Target, an archaeal four-helix bundle protein: MVVMSLVNIERGILNFGVYKELFPLVINTYKFLEENKSSINDNFIFQETISNLINILSFLSKGYNKYHSNEKSLLYSYSRDCVSTTQSNLLILSEINKDLSKDKILFFYNQFEEKIKYFNGLIKKIEENKK

Starting antibody Fv: VH: QVQLQQSDAELVKPGASVKISCKASGYYLEYVDLHWVKQKPEQGLEWIGYIYQGYGEIKYNEKFKGKATLTADKSSSTAYMQLNSLTSEDSAVYFCKMFSYSYWGQGTTLTVSS VL: DIVMTQSQKFMSTSLGNRVSVTCKASQNIDDNLAWFQQKPGQSPKTLIYSAFAQRSGVPDRFTGSGSGTDFTLTINNVQSEDLAEYFCQQDFSDPHTFGGGTKLEIK

Structure prediction before any mutation:
């Protein structure tokens, strides 16, 4: 996984497992939606979906940089909420825009569903190891 | 579903080159790291490197610099690994693997026979 | 390079038993560890990523635990189809190194 030129970044969020897993999924979902933007006219749901995709990574980044475990788990929960909202919005977009590939929508939905389980496990581990 | 389909087994002579392909059936090869792995019988697995097709980022295990060359073709969703100056030590099964989504290709057996 | 050590090359068990396959990293890798299953003549199959996260479609009897340097793959209620070789891999640092593998046999 590469985010621009990273030759001077040895550690940090790029070794954060959930971030490494979510980043390509968010990017590929974003690119799918952007490529089909003309089929989704001036749609509020489209823009909300883009916002939630970005916020999945934003909340992970915020939580990663928190010092206290309870703040970390809360921000990671907000990221998970953005995943759930993205899933719901993908279903809405599929229903109201017949030109969107249903197979691609289902692929992304199912990938996000696996990541929900990852978030649940991550948050559970953090809460069990409170310090 | 994403599947990674690799090219067929190869039997080649020492000193030759070979190009192994890995084709994704699916939507998402461009924005993921595609890794290559070598497996010799009874000797385990070695990481060769990866290619990220989105921006052409390539990383090699130092052991394989000069031996392996990774490329990709976005239009066909196909990644390639070329192995140069083949010796019997290059006889192995080679896998492609997608980091995201954790998909493995079926493997390509390379036999370098004198 | 980070050395990944699977100290047992072979393990033997009976159906229904619980088995633990261990993997030790030569330095801290946080949770950046994956477990793979490989049956003879087949490609590896990802069971666990990020030390504990199950790949979709993997039976619940496969669980991963550990962080830092010491990691465990636990197989509960071993089934005949679990006859395979199990590998760990770290992706914390380049090169992404593998453990030597553990072959599980069923008596």
């Amino acid at each position: 996984m590469v985010v621009m030129s990273l030759v001077n970044i040895e550690r940090g969020i790029l070794n954060f497992g959930v971030y490494k897993e979510l980043f390509p999924l968010v990017i590929n979902t974003y690119k799918f939606l952007e490529e089909n933007k003309s089929s989704i006219n001036d749609n509020f749901i489209f823009q909300e979906t883009i916002s939630n995709l970005i916020n999945i990574l934003s909340f992970l980044s915020k939580g990663y940089n928190k010092y206290h475990s309870n703040e970390k788990s809360l921000l990671y929960s907000y990221s998970r909420d953005c995943v759930s909202t993205t899933q719901s919005n993908l279903l809405i977009l599929s229903e109201i825009n017949k030109d969107l590939s249903k197979d691609k929508i289902l692929f992304f939905y199912n990938q996000f569903e696996e990541k929900i389980k990852y978030f649940n496990g991550l948050i559970k581990k953090i809460e069990e190891n409170k310090k | 579903q994403v599947q990674l389909q690799q090219s067929d087994a190869e039997l080649v002579k020492p000193g030759a080159s070979v190009k192994i392909s890995c084709k994704a059936s699916g939507y998402y090869l461009e924005y993921v790291d595609l890794h290559w792995v070598k497996q010799k019988p009874e000797q385990g697995l070695e990481w060769i490197g990866y290619i990220y097709q989105g921006y052409g980022e390539i990383k090699y295990n130092e052991k394989f610099k000069g031996k392996a060359t990774l490329t990709a073709d976005k239009s066909s969703s196909t990644a390639y690994m070329q192995l140069n100056s083949l010796t019997s030590e290059d006889s192995a099964v080679y896998f492609c693997k997608m980091f995201s989504y954790s998909y493995w290709g079926q493997g390509t057996t390379l036999t370098v026979s004198s | 390079d980070i050395v990944m050590t699977q100290s047992q090359k072979f393990m033997s068990t009976s159906l229904g038993n619980r088995v633990s396959v261990t993997c030790k990293a030569s330095q801290n890798i946080d949770d950046n560890l994956a477990w793979f299953q490989q049956k003879p003549g087949q490609s590896p199959k990802t069971l666990i990523y990020s030390a504990f996260a199950q790949r979709s479609g993997v039976p619940d009897r496969f669980t991963g635990s550990g962080s830092g340097t010491d990691f465990t793959l636990t197989i509960n209620n071993v089934q005949s189809e679990d006859l395979a070789e199990y590998f760990c891999q770290q992706d914390f640092s380049d090169p992404h190194t593998f453990g030597g593998g553990t072959k599980l046999e069923i008596k």

The site was mostly helical. VH lay against target residues P24, I27, N28, K31, K104 and F107, while VL met N15, K20, E21 and a stretch from E114 to K125. Below, antibody residues carry a VH or VL label and unlabelled residues belong to the target, with each chain numbered sequentially.

All structures and outcomes here were computed, and none was tested experimentally. Each variant was compared with its parent, the best design up to that point.

## Variant 1: VL 52 and 92

The edits were F to Y at VL position 52 and F to L at VL position 92. VL F52 had packed against Y118, G121, L122 and K125, and VL F92 had touched N15 and hydrogen-bonded to it through its backbone. Predicted binding was worse than the parent's, so the parent stayed.

VL Y52 hydrogen-bonded to the L122 backbone, but VL L92 made no lasting contact and the pose shifted. Losing the hold on N15, which VL N32 also released, may have outweighed the new bond.

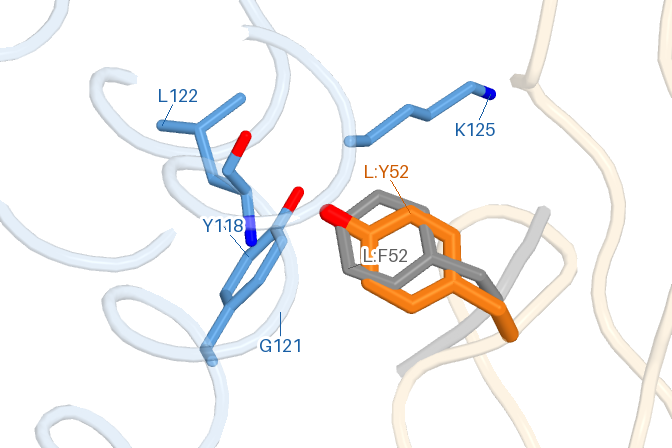
F to Y at VL position 52 beside Y118, G121, L122 and K125, with the old side chain gray, the new one orange and target residues blue. Here and below, any dashes link polar atoms that lie close in one sampled model; the text goes by what most predictions agree on, which may be fewer bonds.

## Variant 2: VH 31, 57 and 101

VH took Y to F at positions 31 and 101, and E to T at position 57. VH Y31 had rested on I27, N28 and K31, VH Y101 on F107 and Q111, and VH E57 had grazed V2. Together, the edits appeared to favor binding in the model, and this variant became the parent.

Both rings kept their partners. VH F31 added a backbone hydrogen bond to N28, VH F101 reached L25, and VH L29 settled against N28 and F107. VH T57 had no stable partner. Shedding hydroxyls may have suited this largely nonpolar patch, though no edit was tested alone.

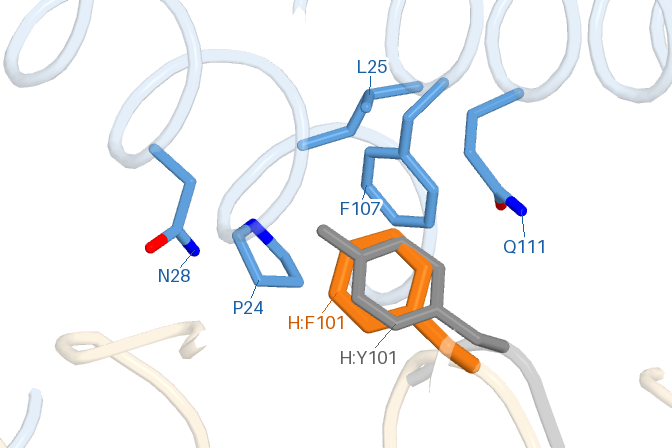
Y to F at VH position 101, with P24, L25, N28, F107 and Q111.

## Variant 3: VH 50, VL 52 and 53

This variant combined Y to G at VH position 50, F to L at VL position 52 and A to V at VL position 53. VH Y50 had no regular contact, while both VL residues had touched Y118. Binding was predicted to drop sharply, and the edits were discarded.

VL V53 still met Y118, but VL L52 lost the ring's whole patch and VL Y49 came off Y118. A flat ring probably covers the shallow surface at G121 better than a branched side chain.

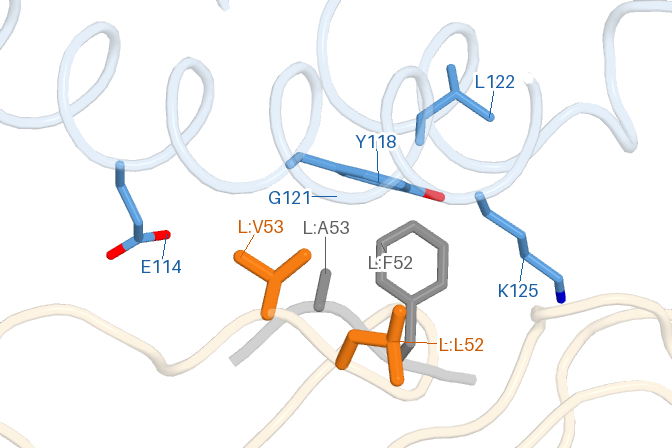
F to L at VL position 52 and A to V at VL position 53, with Y118, G121, L122 and K125.

## Variant 4: VH 99 and VL 50

The edits were F to Y at VH position 99, which had brushed K20, and S to A at VL position 50, which had hydrogen-bonded to Y118. The modelled grip on the target was weaker, and the parent was kept.

VH Y99 gained a hydrogen bond to K20, while VL A50 could only pack against Y118. The serine hydroxyl may have been worth more than the one added.

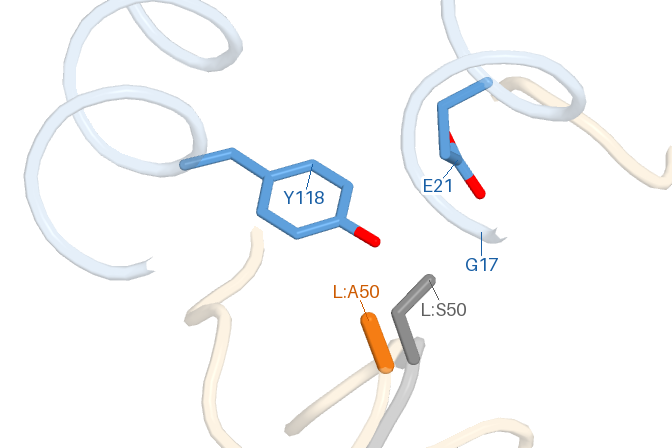
S to A at VL position 50, with G17, E21 and Y118.

## Variant 5: VH 27

The only edit was Y to R at VH position 27, where the ring had lain against K104 and F107. According to the prediction, it made the antibody much worse at holding the target, and it was dropped.

The model could not place this complex reliably. Plausibly, arginine gave up aromatic packing and brought a positive charge close to K104.

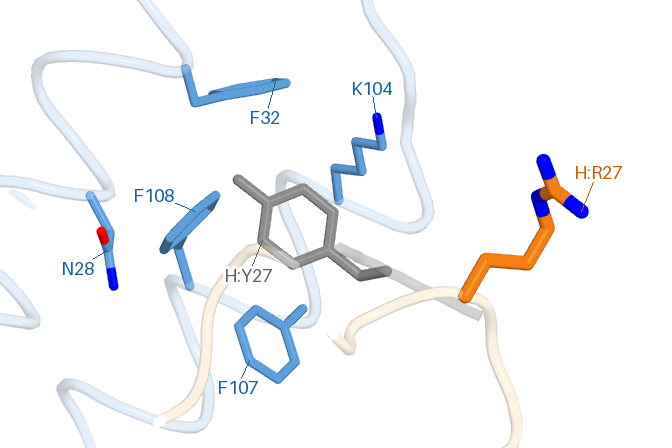
Y to R at VH position 27, with K104, F107 and F108.

## Variant 6: VL 31

The edit was D to E at VL position 31, which had formed a salt bridge with K125. It was predicted to be about neutral for binding, so the parent stayed.

VL E31 made the same bridge, the flexible lysine presumably accommodating either length of acid.

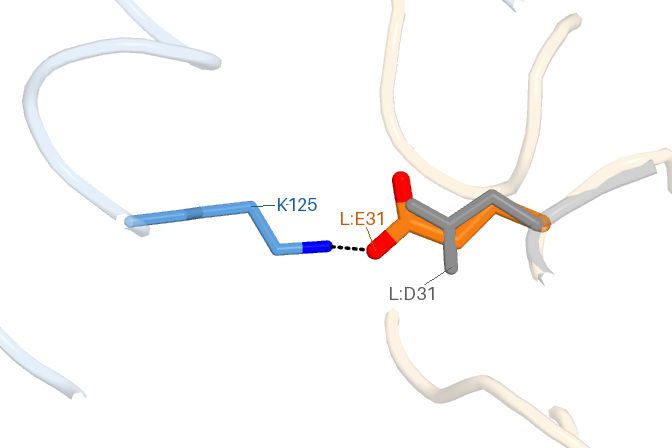
D to E at VL position 31, with K125.

## Variant 7: VH 27 and 32, VL 49

The edits were Y to N at VH position 27, V to P at VH position 32 and Y to N at VL position 49. VH Y27 had touched K104 and F107, and VH V32 had skimmed N28. VL Y49, a framework residue, had packed against E21, E114 and Y118 and hydrogen-bonded to E114 and K115. Predicted binding fell far below the parent's, and nothing was retained.

VH N27 hardly reached F107, VL N49 managed only a hydrogen bond to E21, and VH P32 met P24. Asparagine was probably too small to replace either ring.

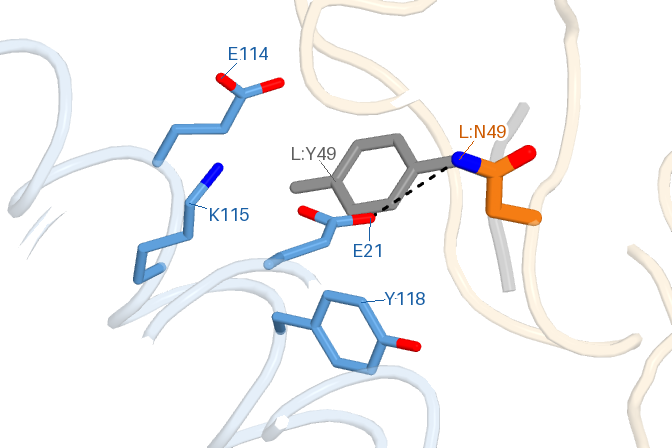
Y to N at VL position 49, with E21, E114, K115 and Y118.

## Variant 8: VH 33 and 101

VH took D to E at position 33, which had no steady partner in the parent, and F to M at position 101, which had touched L25, F107 and Q111. The pair appeared binding-neutral in the model and was not adopted.

The pose shifted. VH E33 formed a salt bridge with K20, while VH M101 kept F107 and Q111 but lost L25. Gains and losses may have cancelled.

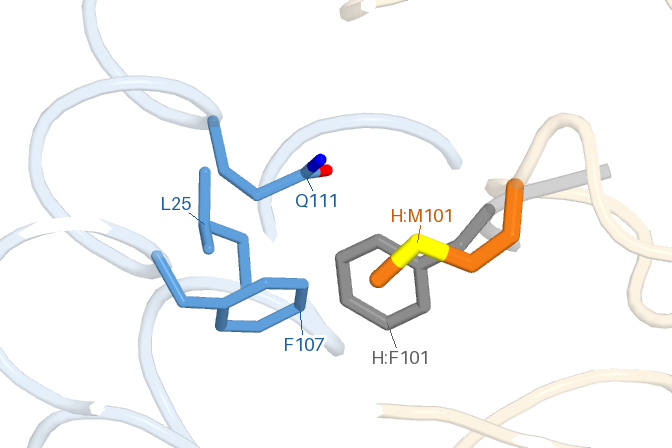
F to M at VH position 101, with L25, F107 and Q111.

## Variant 9: VH 31 and 103

The edits were F to D at VH position 31, which had covered I27, N28 and K31, and Y to H at VH position 103, which had lightly touched F107 and Q111. Binding was expected to go down steeply, so the parent stayed.

VH D31 formed a salt bridge with K31 but lost N28, and both VH H103 and VH L29 lost their contacts. A charge pair apparently could not make up for the missing packing.

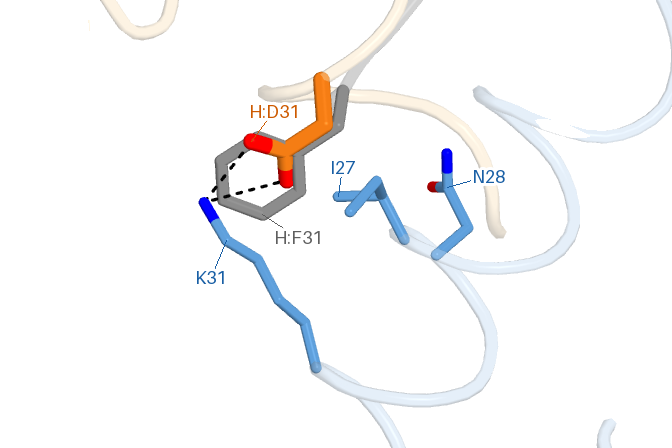
F to D at VH position 31, with I27, N28 and K31.

## Variant 10: VH 58

The single edit was I to T at VH position 58, which had no lasting contact with the target. The computed interaction was stronger than the parent's, and this variant took its place.

VH T58 made no lasting contact either. Elsewhere, VH Y52 picked up M1 and VH F101 picked up P24, while VH K59 came near the like-charged R11. The contacts did not clearly explain the gain, which may have been indirect.

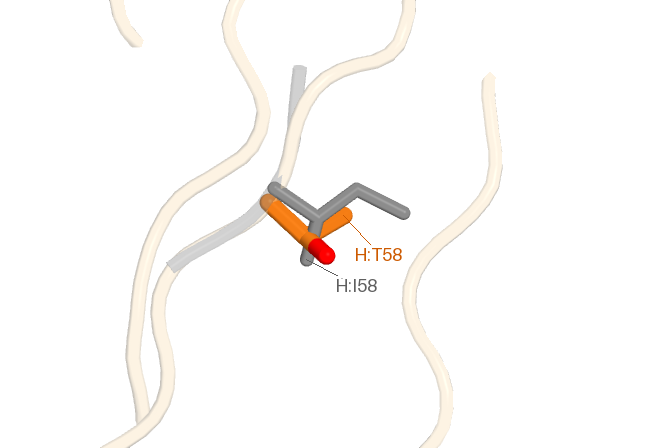
I to T at VH position 58, with no target residue close enough to draw.

## Variant 11: VH 100 and VL 56

The edits were S to P at VH position 100, which had packed against P24, and S to N at VL position 56, which had hydrogen-bonded to E114. The prediction had this antibody holding the target better, making it the new parent.

VH P100 stayed on P24, although VH F101 let go of it. VL N56 kept the bonds to E114 and added one to the N110 backbone. The amide's longer reach, a loop stiffened by proline, or both could have helped.

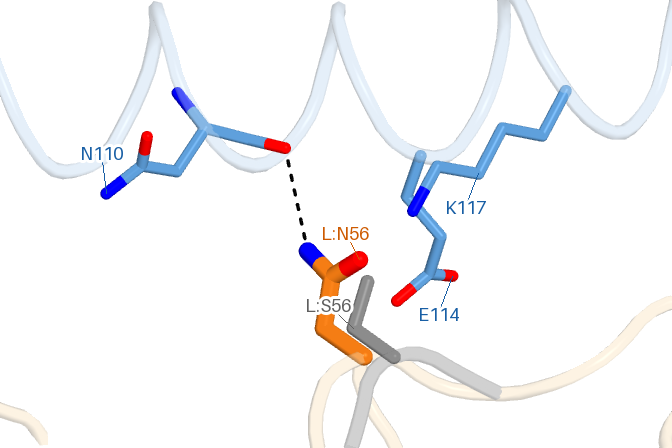
S to N at VL position 56, with N110, E114 and K117.

## Variant 12: VL 54 and 92

VL took Q to R at position 54, which had grazed E114, and F to Y at position 92, which had touched N15 and made backbone hydrogen bonds to R11 and N15. The predicted effect on binding was neutral, and the parent remained.

Both new residues reproduced the old contacts, so the added charge and hydroxyl seemingly found little to do.

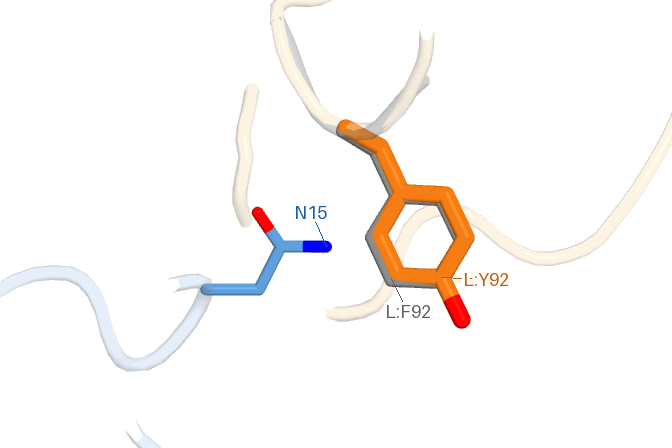
F to Y at VL position 92, with N15.

## Variant 13: VH 29 and VL 92

The edits were L to F at VH position 29, previously against N28 and F107, and F to D at VL position 92, previously against R11 and N15. Predicted binding was on par with the parent's, and neither edit was kept.

VH F29 reached F108, but VH Y27 lost F107 and F108, suggesting that the rings competed for one surface. VL D92 preserved the backbone bonds and swapped packing on N15 for a hydrogen bond.

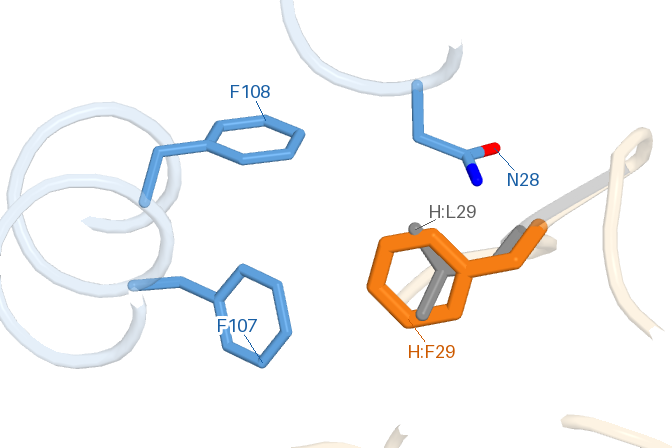
L to F at VH position 29, with N28, F107 and F108.

## Variant 14: VL 50, 55 and 91

VL took S to R at position 50, R to W at position 55 and D to E at position 91. VL S50 had hydrogen-bonded to Y118, while salt bridges had linked VL R55 to E21 and E114, and VL D91 to K20. In the model, the set strongly disfavored binding and was discarded.

No trustworthy pose emerged. Crowding at Y118 and broken charge pairs were plausible causes, but could not be separated.

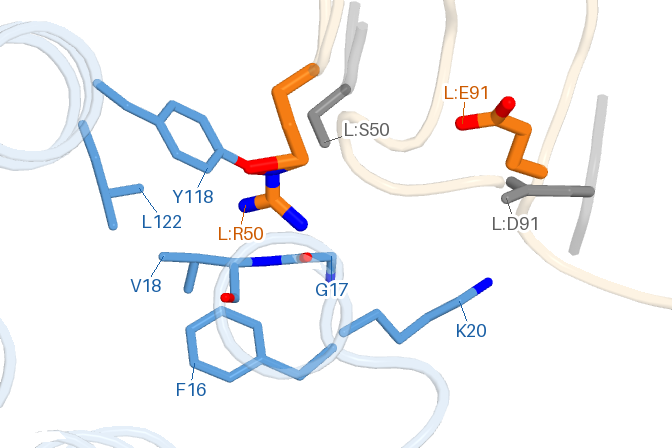
S to R at VL position 50 and D to E at VL position 91, with G17, K20, Y118 and L122.

## Variant 15: VH 50, VL 55 and 94

The edits were Y to W at VH position 50, R to D at VL position 55 and D to L at VL position 94. VH Y50 had brushed M4 and S5, VL R55 had paired with E21 and E114, and VL D94 with R11. Binding was predicted to fall a long way, so the parent stayed.

VH W50 packed against M4 and S5, but VL L94 lost R11 and VL D55 put a negative charge beside E114. Lost salt bridges and repulsion probably outweighed the extra packing.

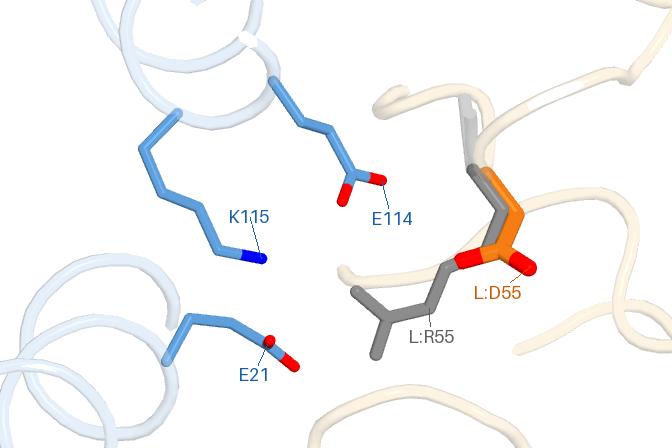
R to D at VL position 55, with E21, E114 and K115.

## What the target wanted

Variant 11 was the best design overall, predicted to bind far better than the start and with a confidently modelled interface. In VH it carried Y to F at positions 31 and 101, E to T at 57, I to T at 58 and S to P at 100. In VL it carried S to N at position 56.

Final sequence: VH: QVQLQQSDAELVKPGASVKISCKASGYYLEFVDLHWVKQKPEQGLEWIGYIYQGYGTTKYNEKFKGKATLTADKSSSTAYMQLNSLTSEDSAVYFCKMFPFSYWGQGTTLTVSS VL: DIVMTQSQKFMSTSLGNRVSVTCKASQNIDDNLAWFQQKPGQSPKTLIYSAFAQRNGVPDRFTGSGSGTDFTLTINNVQSEDLAEYFCQQDFSDPHTFGGGTKLEIK

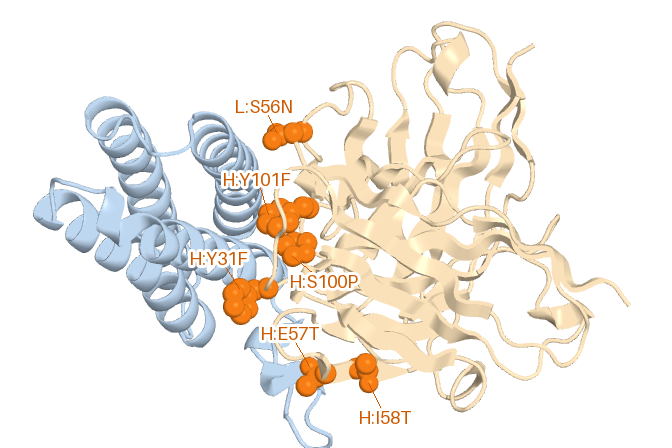
The final complex, with the target pale blue, the antibody pale orange and side chains that differ from the start as orange spheres.

The predictions favored aromatic rings at VH 27 and 31 and at VL 49 and 52, covering the surfaces around F107, I27 and Y118. VH 101 suited a nonpolar side chain, and VL 50 a small hydrogen-bonding one. Among polar contacts, they favored a positive charge at VL 55 facing E21 and E114, acids at VL 91 and 94 facing K20 and R11, and an amide at VL 56. VL 92 was more forgiving, provided its backbone bonds survived.

Since most edits came in groups, the clearest single-position evidence was for keeping tyrosine over arginine at VH 27 and choosing threonine at VH 58. More broadly, the predictions argued against replacing the central rings with small or charged residues, placing an acid beside E114, or giving up established packing for one new polar bond.